Mutating a minibinder against an HTH rpiR-type domain-containing protein

The site on this HTH rpiR-type domain-containing protein from Bacilli mixes acidic and basic side chains with small hydrophobic patches. A binder has to cover the patches while giving nearby charges a partner or access to water. Every structure and binding outcome described here was computed, and none was measured.

Target sequence: MEQLIYTLLAYINNSLDKDINYSIAKSLLEHIDKIERFSLETAAEACNVAPSTINRFCKRLGFRNFSHLRSSAAMQVGAYSGDEYEKLLSPDMLEKKLKENIEMIANIKTEQLERVASSIYESKKIVILGFEKNQIQALELQKRLLLLGKFCECSTNLFKQVDALSLLTEEDMIITISIQGNILMEELAIIDKIEMAKGKKLLITFSDALKQQEVFDELLQCGKIENSAVSAYTLLRLFDVLVYRYQEQYSSRNWSK

Starting binder, 83 residues: MNKEDSKELVEKIKKYVDQYRSGEIEMPERDKKMIMAVAPFIKKNRDSLSEEQIDRLKDLLYDVLDDPLNEENLDKLISFLLS

Here is the predicted structure of the unmutated complex.
Amino acid sequence: MEQLIYTLLAYINNSLDKDINYSIAKSLLEHIDKIERFSLETAAEACNVAPSTINRFCKRLGFRNFSHLRSSAAMQVGAYSGDEYEKLLSPDMLEKKLKENIEMIANIKTEQLERVASSIYESKKIVILGFEKNQIQALELQKRLLLLGKFCECSTNLFKQVDALSLLTEEDMIITISIQGNILMEELAIIDKIEMAKGKKLLITFSDALKQQEVFDELLQCGKIENSAVSAYTLLRLFDVLVYRYQEQYSSRNWSK
Amino acid sequence: MNKEDSKELVEKIKKYVDQYRSGEIEMPERDKKMIMAVAPFIKKNRDSLSEEQIDRLKDLLYDVLDDPLNEENLDKLISFLLS
């Protein structure tokens, strides 16, 4: 569901015109809590268009058809899905958990941050894959790497992001951000697409579930999976220390100046 | 494609289609069961399937899910798996 919400919001926010496709995106968002139960005919009725128009819109977003878009809303993976992970914390509890997680980021070995920074520096093209709520942080990392002179491809649509992987070479890099380790989702072999791609493969995760996964050349494992708000802040703190390390190693280029 | 794997998948697909048509399961459960049946088949048969065959299988799967009462879509998927 989160993946679809961000895909539809990104479409609306970037639309230059409020055309039929904008109206479809808006209507689907208005029914987001019911969309997994919609037939194509029900979706067409809700959007006040023909069924073929809905399927053309889905293809524009990178889905094969409406059922593919609908299934992306219904599929959930990870150990911490649902109400407990999304629970609103009291201010005192949020502060306590933030302090614990920031301390974990401070304890990341400098050597690992140096390896990651070197991989970024040496890579020609970088693709960033952001899963679920991590799409926003993926866009923030894209911006921070741009300011370091590294242009990255990043999309709020996971399936569109995965299609870009086939174009990579051995001189390129994939940065995958998955706090809960949702990339183990077996839906149509997404992890296999990452494995088949060329280039260096970094995973940023808070999950232990992927430590035996040989797909990735580097596993930056930090933080705790306990609350989505805490995880969001923790990931941004990781970007702070990574960007600092990169600038210290390669300070001859700085977009901020 | 492994013939025995294909026959097993076809039987699962027919079962989930029948369960949906009888009202035993609703659309979200049917979608999940179908996807979770096809995904392991692709993974297990990856070395014997071309990229074009995998894309065709995915297209056929989602066509069945998109129009669940369409016998032609189901026949195309089954024929592909048994070819």

The starting model placed binder helices 2 and 3 and their adjoining loops against the target. Each candidate was compared with the parent sequence, the best design up to that point. Mutations always refer to the binder.

1. Modeling suggested that, upon M27R/K43E/D59L, the binder lost much of its affinity. No reliable complex emerged. Loop residue M27 had packed against target R37, F38, S39 and R70, where another arginine might be repelled. D59L removed a salt bridge from helix 3 to target R64, and K43E put an acid near target D192.

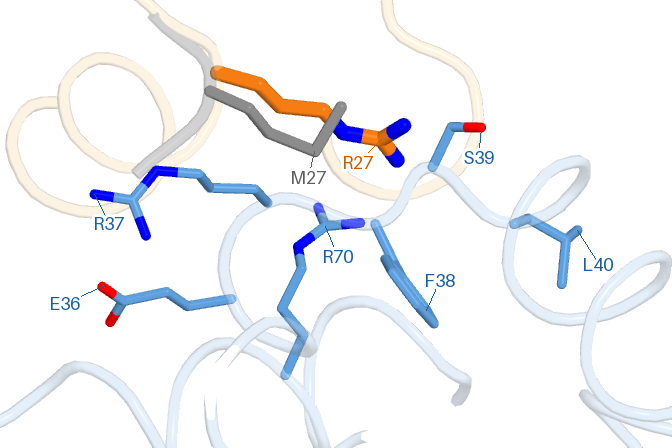
M27R overlaid on the parent's pose near target R37, F38 and R70, with the old side chain gray, the new one orange and target residues blue. Here and below, any dashes link polar atoms that lie close in one sampled model; the text goes by what most predictions agree on, which may be fewer bonds.

2. For M27Q/D31Q/D66L, the predicted effect on binding was strongly unfavorable, and placement was uncertain. Glutamine could not replace the salt bridge between D31, in helix 2, and target R70. Nor could a leucine side chain reproduce D66's hydrogen bonds to target N55 and S67.

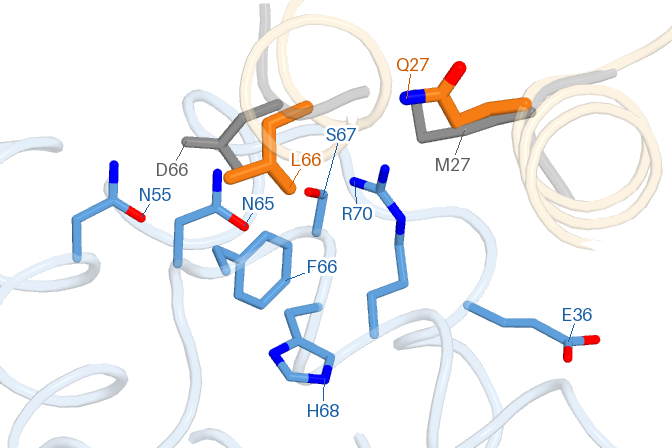
D66L and M27Q overlaid on the parent's pose near target N55, S67 and R70.

3. R30M/D55P/Y62F/L65R greatly weakened predicted binding and left no dependable pose. Proline removed D55's salt bridge to target R64 and may have distorted helix 3. R30M took one positive charge away from target R70, but L65R probably introduced another.

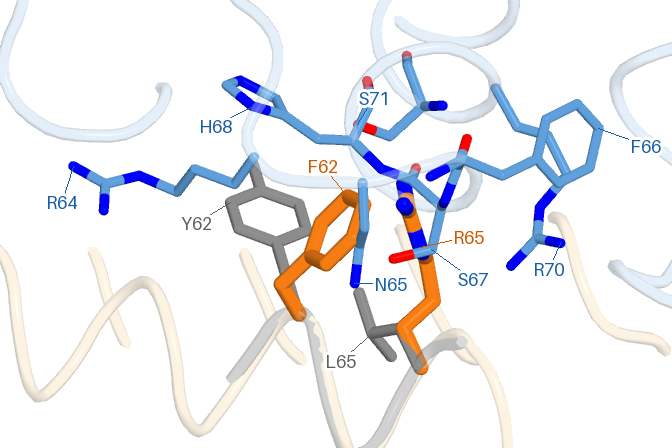
Y62F and L65R overlaid on the parent's pose near target S67, H68 and R70.

4. It appeared that A39G/K58H/Y62M left computed affinity far lower, with the complex unresolved. All three original residues had packed on target L188, and Y62 also lay against target R64, S67 and H68. Losing both the alanine methyl and the aromatic ring plausibly thinned this packing.

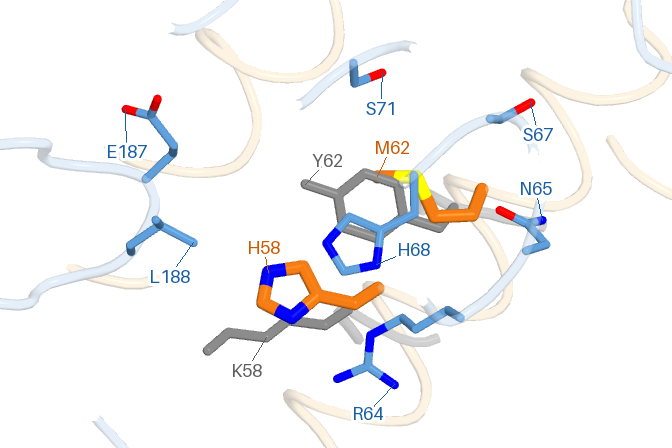
Y62M and K58H near target R64, H68 and L188.

5. Helix 3 received D55E/K58E/D59E/D63H, and the predicted outcome was a steep decline. E55 and E58 formed salt bridges with target R64, but E59 only grazed it. K58's packing and backbone-directed hydrogen bond at target L188 were gone, so pairing with R64 seemed insufficient compensation. The starting sequence remained the parent.

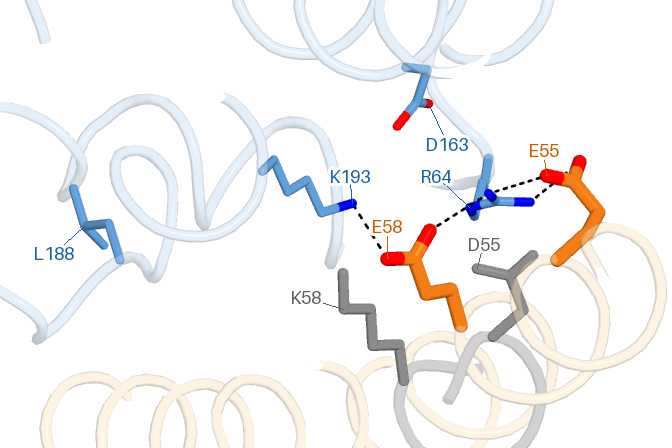
K58E and D55E near target R64, D163 and L188.

6. Modeling suggested that, with E51F/Y62F/D66E, the binder gained affinity. E51 had hardly reached the target, whereas F51 packed on target S166, K193, M196 and A197, probably burying nonpolar surface. F62 stayed against target S67 and H68, without tyrosine's hydrogen bond to target E187. The longer E66 kept the hydrogen bonds to target N55 and S67 and reached target L40. Binder I42 also settled onto target L188, A189 and D192, although D55 lost its bonds to target R64. No single mutation could be credited, and all three entered the new parent sequence.

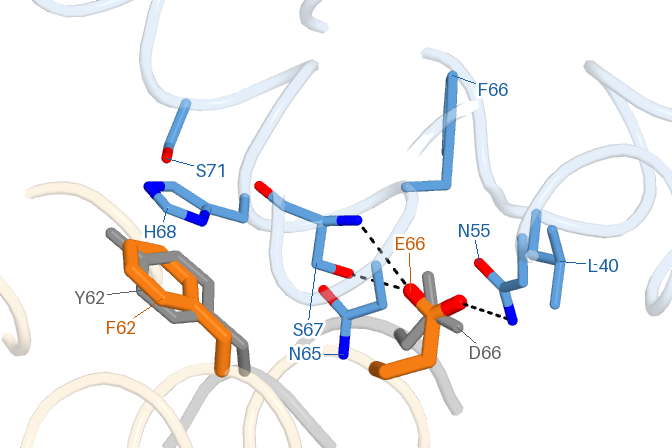
Y62F and D66E near target L40, N55, S67 and H68.

7. The computed effect of M27H/D59E/F62T/E66T was severely unfavorable, with no trustworthy pose. Threonine is short and suits helices poorly. It probably could neither cover target S67 and H68 as F62 had nor reach target N55 as E66 had.

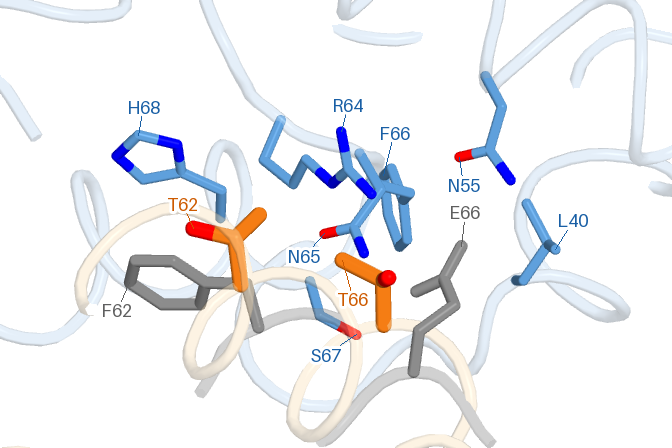
E66T and F62T overlaid on the parent's pose near target N55, S67 and H68.

8. D31S/D59N/F62Y/E66D sharply weakened predicted binding, and the binder found no definite position. Y62 and D66 had both been accommodated in the starting complex. Suspicion therefore fell on neutralizing D31 and D59, the salt-bridge partners of target R70 and R64.

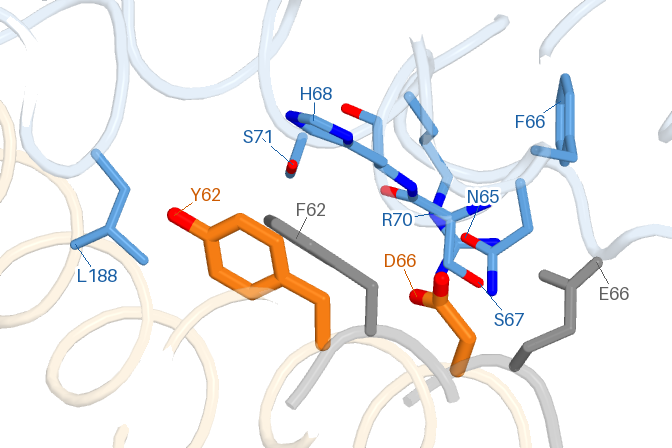
E66D and F62Y overlaid on the parent's pose near target N65, S67 and H68.

9. M1P/M27L/S50T appeared to leave modeled affinity much lower. L27 kept target S39 and R70 but lost R37 and F38. Position 1 remained free of steady contact, and loop position 50 still just brushed target M196. Binder V38 and I42 both left target L188, which may have mattered, though the contacts did not show why they moved.

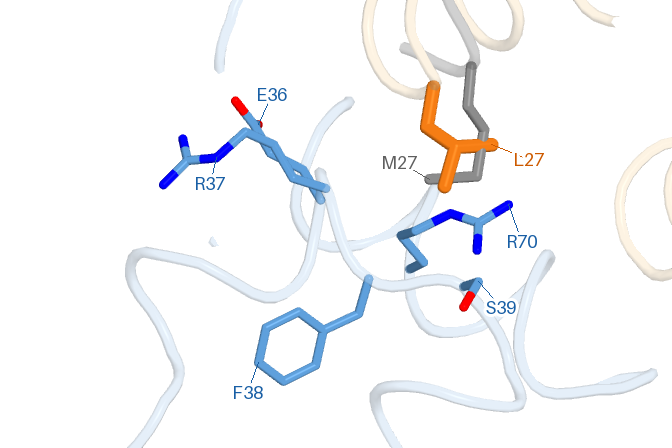
M27L near target R37, F38, S39 and R70.

10. The next mutations were V38F/R46N/D59E, and the prediction was a large decline with no credible complex. Asparagine could not maintain loop residue R46's salt bridges to target D192 and E195. Phenylalanine may also have been too bulky where V38 had met target L188.

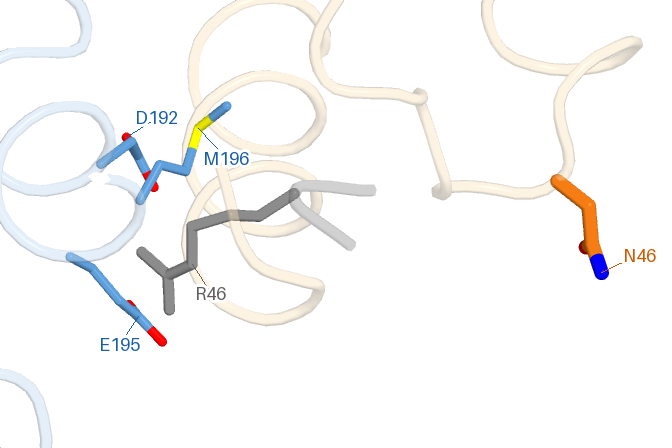
R46N overlaid on the parent's pose near target D192, E195 and M196.

11. In the model, R30N/M36A/R46F/F62H cost the binder much of its affinity. F46 still packed on target D192 but offered no charge to it or to E195. H62 hydrogen-bonded to target S67, H68 and E187 while giving up most of the phenylalanine's packing, and binder V38 and I42 left target L188. Neither the added hydrogen bonds nor removing R30's charge near target R70 seemed to offset these losses.

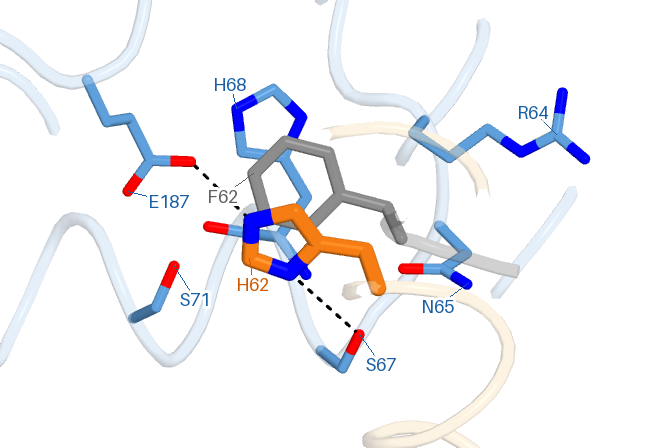
F62H near target S67, H68 and E187.

12. For M27L/R46K/F62Y, the expected effect on binding was unfavorable. K46 preserved both salt bridges but no longer packed on target E195 and M196. Y62 exchanged packing on target R64 and S71 for L188, which binder I42 vacated, and L27 lost target F38. Retaining the charge at 46 may have limited the decline.

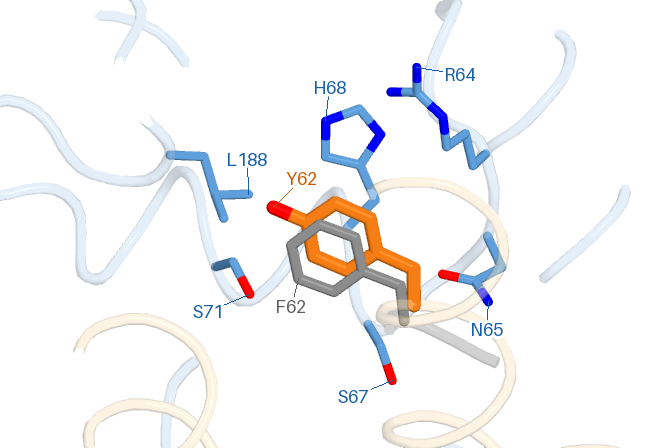
F62Y near target R64, H68, S71 and L188.

13. K32R/I35A/I54F/E66D markedly weakened computed binding. The shorter D66 still hydrogen-bonded to target N55 and S67 but no longer reached L40. F54 lay on target A189 and K193, whereas I54 had lain on M196. A35 met target E187, and R32 made no lasting contact. Binder I42 again left target L188, perhaps displaced by the larger ring.

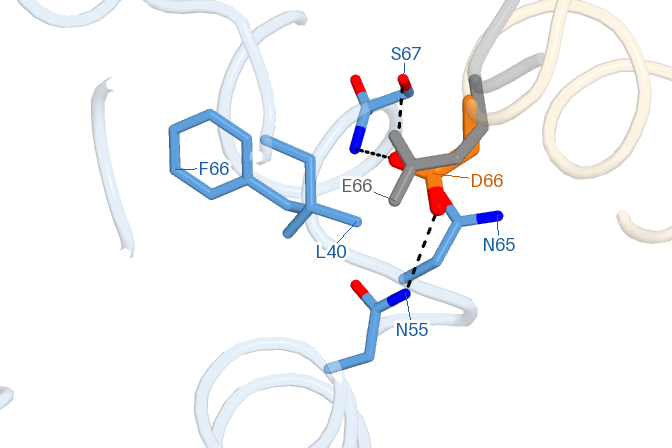
E66D near target L40, N55 and S67.

14. D31S/F62H/D63E seemed to leave predicted affinity far lower, and no convincing arrangement was found. Serine removed the salt bridge to target R70, and histidine made position 62 more polar, repeating changes from candidates 8 and 11. D63 had paired with target R64, but what E63 did was unclear.

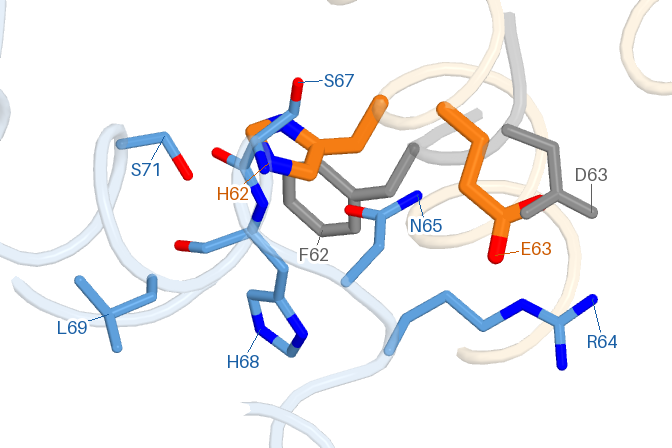
F62H and D63E overlaid on the parent's pose near target R64, N65 and H68.

15. The binder received M1P/M27L/K43H/D63E, and the predicted outcome was an improvement. K43, in helix 2, had only skimmed target D192, whereas H43 packed on it and hydrogen-bonded to it, while R46 lost its salt bridge there. L27 packed on target R37 and R70, and binder K32 gained target A74 and M75. E63 gave up D63's salt bridge to target R64. Because M1P and M27L also appeared in candidate 9, and D63E in candidate 14, K43H was a plausible contributor, though never tested alone. All four were kept.

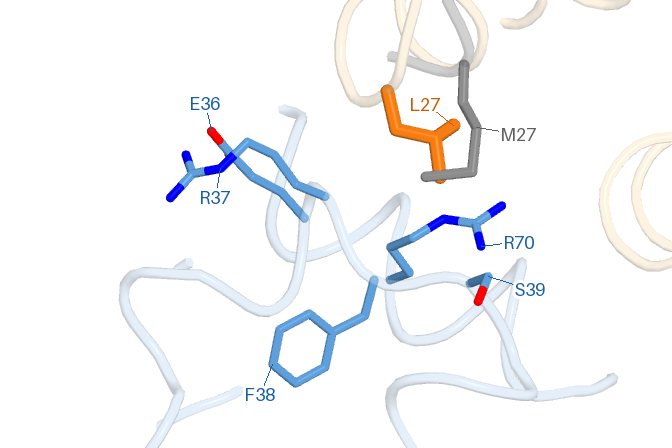
M27L near target E36, R37 and R70.

Candidate 15 was the best design overall, carrying M1P/M27L/K43H/E51F/Y62F/D63E/D66E. It had a confidently modeled interface and far better predicted binding than the starting binder.

Final sequence: PNKEDSKELVEKIKKYVDQYRSGEIELPERDKKMIMAVAPFIHKNRDSLSFEQIDRLKDLLFEVLEDPLNEENLDKLISFLLS

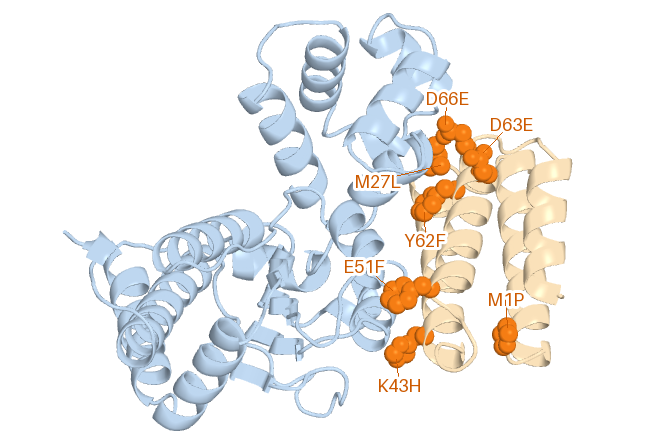
The final complex, with the target pale blue, the binder pale orange and side chains differing from the start shown as orange spheres.

Although no mutation was isolated, the predictions favored nonpolar packing surrounded by matched polar groups. On the binder, that meant F51 against target M196 and A197, F62 against target S67 and H68, and methionine or leucine at 27 beside target R37 and R70. Binder V38, I42 and K58 covered target L188, and I42 lost this contact in candidates 9, 11, 12 and 13, all predicted declines.

The favored polar partners were binder E66 for target N55 and S67, D31 for target R70, D55 and D59 for target R64, and H43 and R46 for target D192 and E195. The predictions argued against neutralizing those acids or R46, putting polar residues at 27, replacing the benzene ring at 62, or disturbing the packing around target L188.